Interviewer: The target is the preprotein translocase subunit SecB from Spirochaetales: MILKEFLSEVNINSVTIPEYCYYFDQTKFESGASLYYQFFVDEKKVSFKQKGGKIDIKIPYFFSASTKEGVKSRKNKEEIFFSLDIIYNLIITLEKEIEIEEDLKKAFIERIAPRILHPYFRQSVAESLQKAGLPQLNLPLFENLSEHLDF

The starting minibinder has 63 residues: FVVISLSFLDGGIYVYNFVIMPKEKAKEYLEKVRKEAEEDPDLELLKVVVYKDEEEILRRTNN

Predicted complex (target, then binder):
Amino acid sequence: MILKEFLSEVNINSVTIPEYCYYFDQTKFESGASLYYQFFVDEKKVSFKQKGGKIDIKIPYFFSASTKEGVKSRKNKEEIFFSLDIIYNLIITLEKEIEIEEDLKKAFIERIAPRILHPYFRQSVAESLQKAGLPQLNLPLFENLSEHLDF
Amino acid sequence: FVVISLSFLDGGIYVYNFVIMPKEKAKEYLEKVRKEAEEDPDLELLKVVVYKDEEEILRRTNN
């Protein structure tokens, strides 16, 4: 079964947030300083569980702000003064009870699930930046995510 | 201030950076980013977008 045929069987049942971790150390933020925002999906911690026609996917998203430059992810934890760690729980139901091959799981997690979750993540980031009084991202997060997904 | 959007692969993981910094620092920062990506085999710079002063940064880069 190819990804396209699989998607015709998929119904998005729900998106929930079982874990939402907000951290802000206001003492480290300086007005007028450069700000380095970063986000990524922690693909190593994605869980995919199927029981009959129900699929339960947990996908962890990470967002951070730092006052120090650096392009490498998951570095300089002491320099992070703001972070938002969210686990999204995506519940899917299938029209047919189908045994899902490992390659199809990977394709869905890497290519489809991010497109479903991006609006939720964008909203969560915007709300959290507003609560912290940090500058909003004026950029289309969808455009950047979709341009760099492997298909 | 300018906003610089970066996307890259870091060990096969898509990572997205958004940097808010004084306009006068942007060219030097972008040069550092390009150099870091060239020197690190795990890091692949995919896209750079600069907002609000894109034309000025392009002129400085192309001189």

Where do they meet?

Designer: The binder's second strand pairs with the target's strand at Leu35, Tyr37 and Phe39. Its side chains also reach the target's Leu137 loop, while its first helix lies against target Glu69 and Val71. All structures and outcomes here are computed predictions, plausible but unverified by measurement.

Interviewer: Call the best design so far the template. Does Y29V reduce its affinity for the target?

Designer: Yes, predicted affinity decreases. Tyr29, in the binder's first helix, rests against target Tyr36 and Glu69, whereas valine only grazes Glu69. It is probably too short to replace the ring.

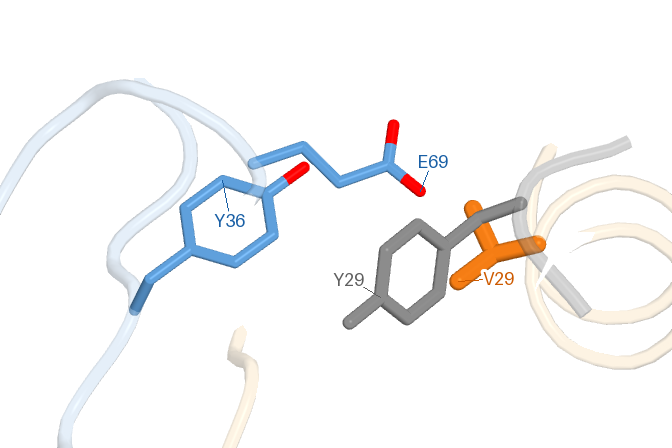
Y29V near target Tyr36 and Glu69, with the old side chain gray, the new one orange and target residues blue. Throughout, dashed lines are the polar contacts of just the one model drawn; the text counts only contacts that most of the models share.

Interviewer: Weaker or stronger: the binder with V15L/T61Y?

Designer: Much stronger in the prediction, and it becomes the template. On the second strand, leucine keeps valine's contact with target Gln38 and adds Phe40, Ser73 and Arg74. In the second helix, tyrosine meets target Leu137, where threonine has no steady partner. Greater reach may help, but the pose shifts and neither swap is isolated.

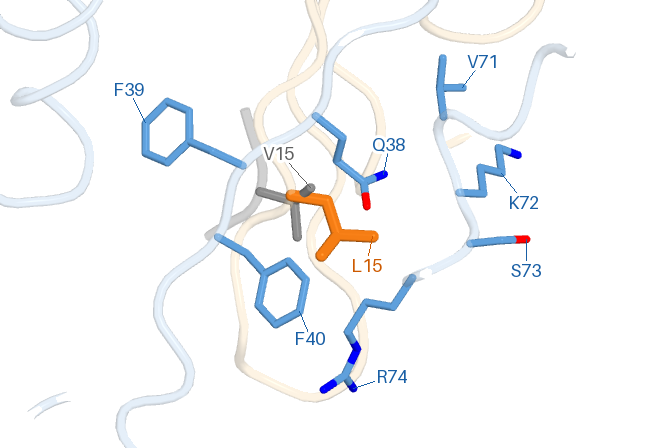
V15L among target Gln38, Phe40, Ser73 and Arg74.

Interviewer: Does I57F/Y61T compromise binding relative to the template?

Designer: No, it's a predicted improvement, and both swaps carry forward. Binder Ile57 only brushes target Gln136, while phenylalanine settles against Leu137 and Pro140, a nonpolar surface suited to a ring. In the shifted pose, the restored Thr61 trades tyrosine's Leu137 contact for target Pro140, and its backbone hydrogen-bonds to Leu141 and Asn144. Either swap could contribute.

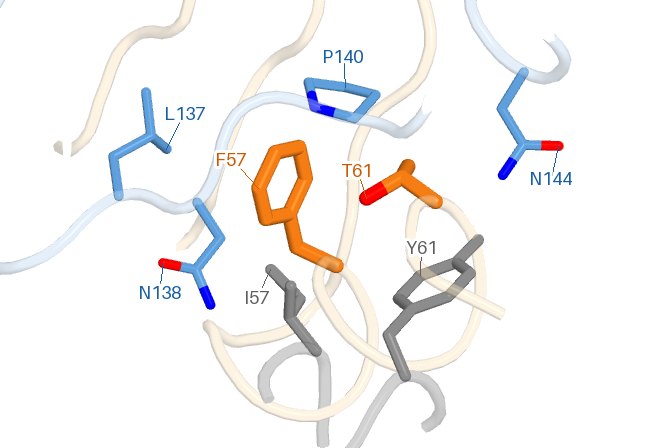
I57F/Y61T near target Leu137, Pro140 and Asn144, with the old binder laid onto the new pose.

Interviewer: Does N17Q/T61Y weaken or strengthen the association?

Designer: It greatly weakens the modelled association. On the binder's second strand, Asn17 hydrogen-bonds to target Gln38 and the Val71 backbone; the longer glutamine touches Gln38 but makes neither bond. Binder Tyr61 keeps target Pro140 but loses the bonds to Leu141 and Asn144. Either loss could matter.

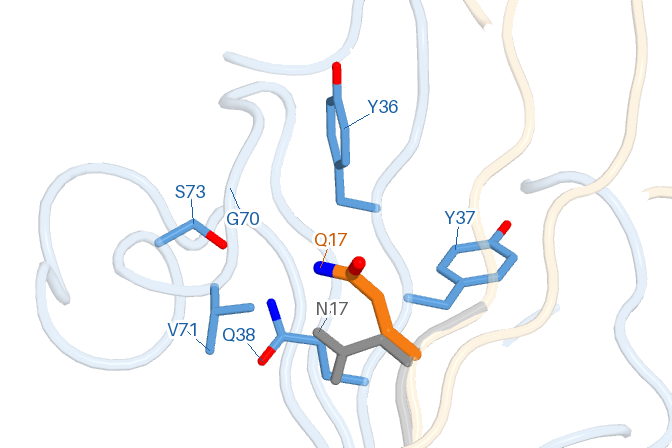
N17Q beside target Gln38 and Val71.

Interviewer: Does L15E weaken binding?

Designer: Yes, predicted binding falls sharply. Glutamate gives up leucine's contact with target Phe40 for a hydrogen bond to Gln38 and a salt bridge with Arg74. Binder Asn17 and Glu36 also lose their bonds to target Val71. The new polar contacts may not repay the cost of stripping water from a charge.

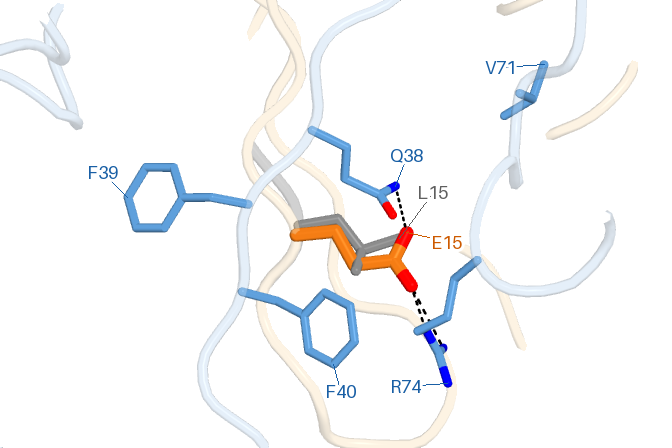
L15E with target Gln38, Phe40 and Arg74.

Interviewer: Does F1N reduce affinity?

Designer: No, computed affinity seems steady, and the template stays. The binder's terminal Phe1 touches target Gly32, while asparagine finds no lasting partner, so that contact appears dispensable.

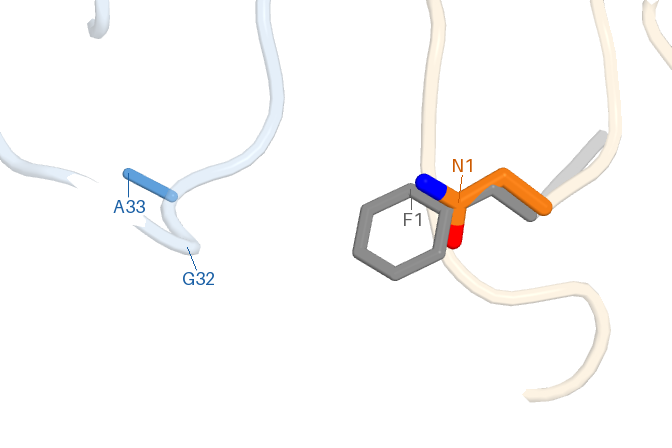
F1N near target Gly32 and Ala33.

Interviewer: Weaker or stronger with I20F/N62Q?

Designer: Much weaker, as modelled. On the binder's second strand, Ile20 lies against target Tyr37 and pairs with the Leu35 backbone; phenylalanine loses both and meets Leu137. In the binder's tail, glutamine keeps Asn62's hydrogen bonds to target Arg122 and Asn138 and adds Leu139. Lost strand pairing is a plausible cause, though the swaps come together.

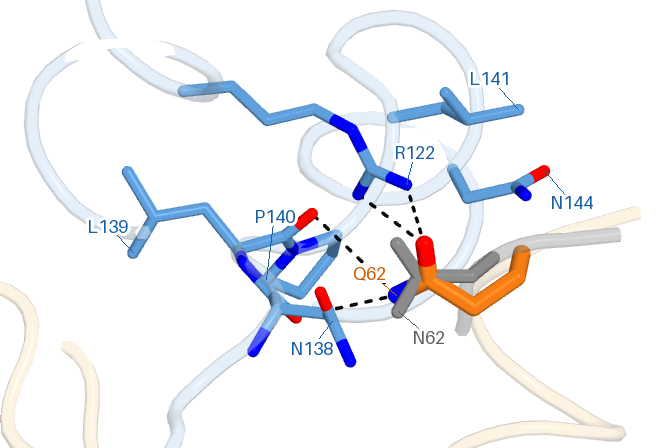
N62Q beside target Arg122, Asn138 and Leu139.

Interviewer: Does G11S/E54L compromise binding?

Designer: Yes, severely in the prediction, which yields no reliable placement for this candidate. In the template, the backbone of loop residue Gly11 bonds to target Lys44, and second-helix Glu54 skims target Gln136. The loop may need glycine's flexibility, but there are no trustworthy new contacts to judge by.

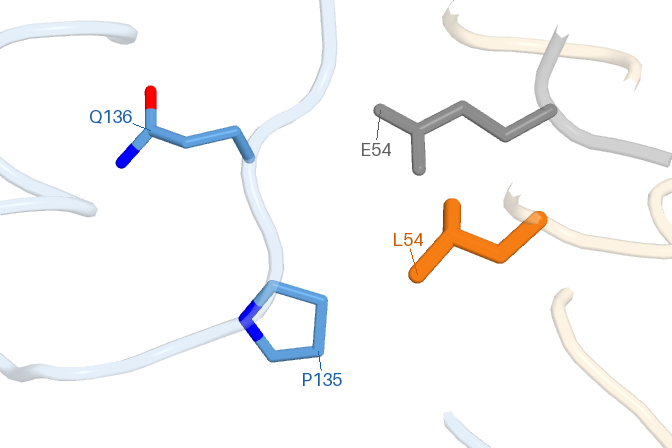
E54L near target Pro135 and Gln136.

Interviewer: Does F8Y/L15P weaken or strengthen the association?

Designer: It is expected to weaken it greatly, and the bound arrangement is again uncertain. The template's first-strand Phe8 contacts target Val71, and its Leu15 contacts target Phe40. Proline lacks a backbone NH and may distort the pairing strand, though tyrosine's added hydroxyl could also be responsible.

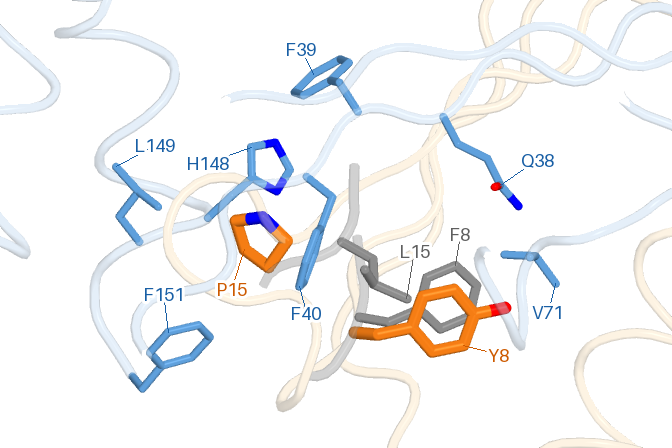
F8Y/L15P with target Gln38, Phe40 and Val71.

Interviewer: Does N62L weaken binding?

Designer: Yes, it is predicted to. Binder Asn62 hydrogen-bonds to target Arg122 and the Asn138 backbone. Leucine's side chain can do neither and only brushes Asn138, suggesting that this spot prefers a polar group.

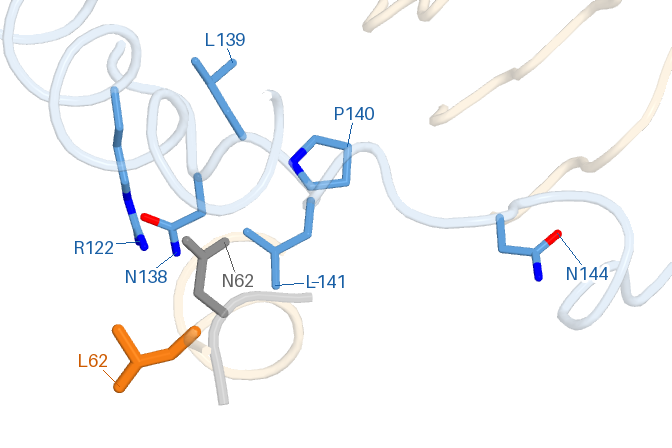
N62L near target Arg122 and Asn138.

Interviewer: Does L58E reduce affinity?

Designer: No, predicted affinity increases, and this candidate becomes the template. Leu58, in the binder's second helix, leans on target Asn138. Glutamate keeps that contact and adds a hydrogen bond, probably a better match for the polar amide.

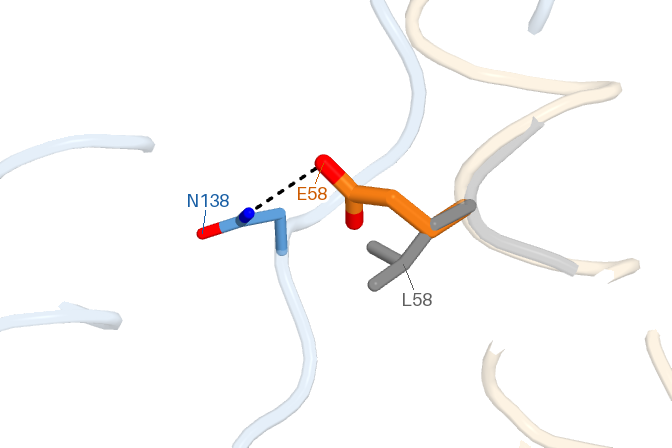
L58E beside target Asn138.

Interviewer: Weaker or stronger: the candidate with I20F/N62L?

Designer: Weaker, by prediction. Binder Phe20 keeps the target Leu35 pairing and Tyr37 contact this time, and adds Leu137. Binder Leu62 rests on target Asn138 but loses the Arg122 bond. Since N62L alone also does worse, the ring need not be at fault.

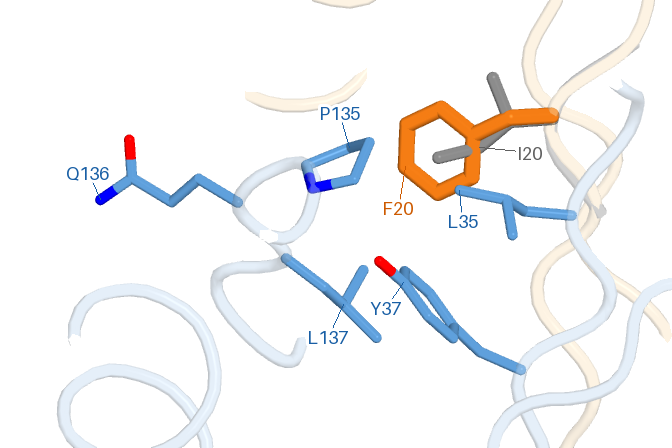
I20F among target Leu35, Tyr37 and Leu137.

Interviewer: Does F8I/L15E compromise binding?

Designer: Yes, modelled binding suffers badly. Binder Ile8 still touches target Val71, and binder Glu15 retains target Phe40 while bonding to Gln38. The pose shifts, and binder Asp10 loses its salt bridge with target Lys72. Both glutamate candidates fare poorly, with or without the Phe40 contact, so the negative charge itself may be the trouble.

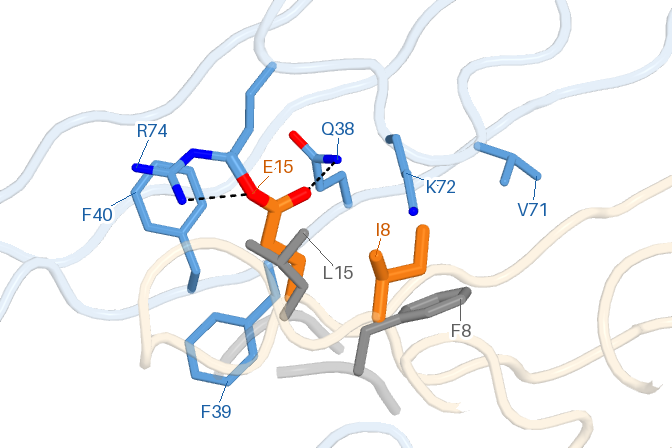
F8I/L15E near target Gln38, Phe40, Val71 and Lys72.

Interviewer: Does F1Q/E36M weaken or strengthen the association?

Designer: Neither, as computed, so the template stays. Binder Gln1 only skims target Gly32 and Ala33. In the first helix, methionine loses Glu36's hydrogen bond to the target Val71 backbone but still lies against that residue, which may be enough.

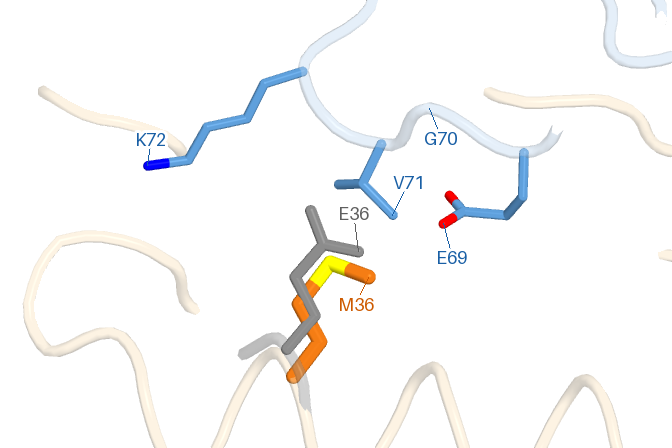
E36M beside target Glu69, Val71 and Lys72.

Interviewer: Does L15K/F18I weaken binding?

Designer: No, predicted binding looks unaffected, and neither swap is kept. Lysine preserves leucine's contact with target Phe40, presumably through its hydrocarbon stem. Further along the binder's strand, isoleucine retains Phe18's backbone bond to target Tyr37 and its contacts with Leu137 and Pro140, exchanging Leu139 for packing against Tyr37 and Phe39.

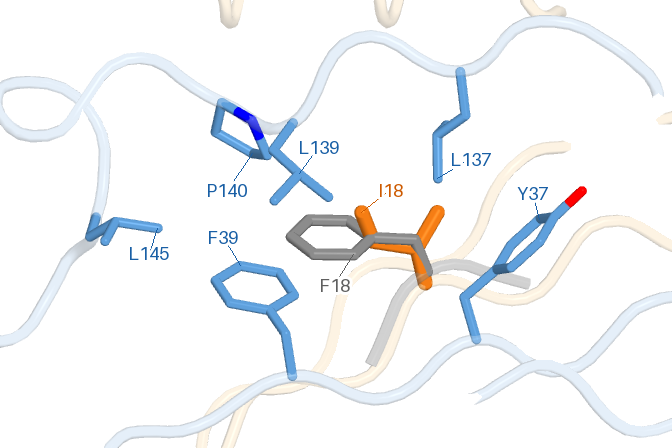
F18I among target Tyr37, Phe39, Leu137 and Pro140.

Interviewer: Does I20W/E58L reduce affinity?

Designer: Yes, expected affinity drops steeply. Tryptophan keeps isoleucine's contacts with target Leu35 and Tyr37, but binder Leu58 loses hold of target Asn138, and binder Asn17 and Glu36 lose their bonds to target Val71. Undoing L58E probably explains part of the drop; tryptophan's bulk may add to it.

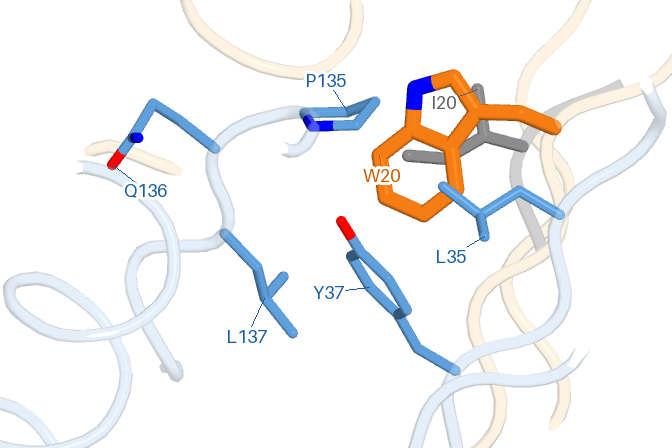
I20W near target Leu35, Tyr37 and Leu137.

Interviewer: Which design comes out best overall?

Designer: The one carrying V15L/I57F/L58E, predicted to bind far better than the start, with a confidently modelled interface: FVVISLSFLDGGIYLYNFVIMPKEKAKEYLEKVRKEAEEDPDLELLKVVVYKDEEEFERRTNN

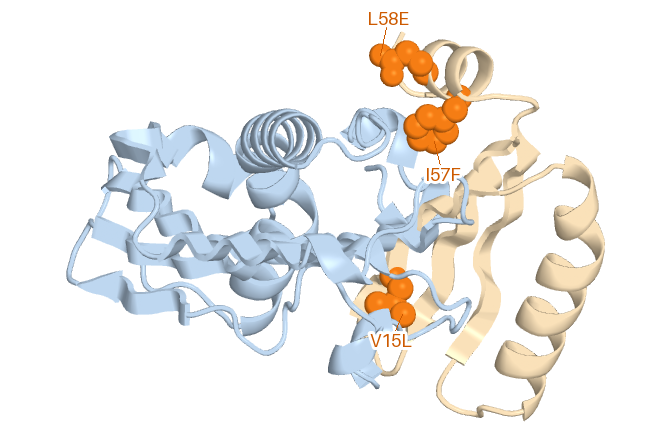
The final complex, with the target pale blue, the binder pale orange and the V15L/I57F/L58E side chains as orange spheres.

Interviewer: What does this target want from a binder?

Designer: The predictions favor an intact second strand, with binder Tyr16, Phe18 and Ile20 pairing with the target's backbone and binder Asn17 bonding to target Gln38 and Val71. Binder position 15 suits leucine against target Phe40, though lysine is tolerated alongside F18I.

Along target residues 137 to 144, they favor a mix of packing and hydrogen bonding from the binder: phenylalanine at 57 together with threonine at 61, and glutamate at 58. Asparagine at 62 adds a bond to target Arg122. Binder position 29 prefers tyrosine to valine, while positions 1 and 36 seem more forgiving.

They disfavor glutamate at 15, even with a salt bridge, and leucine at 62. Proline at 15, glutamine at 17, large rings at 20 and replacing Gly11 also look risky, though each appears only with a second swap.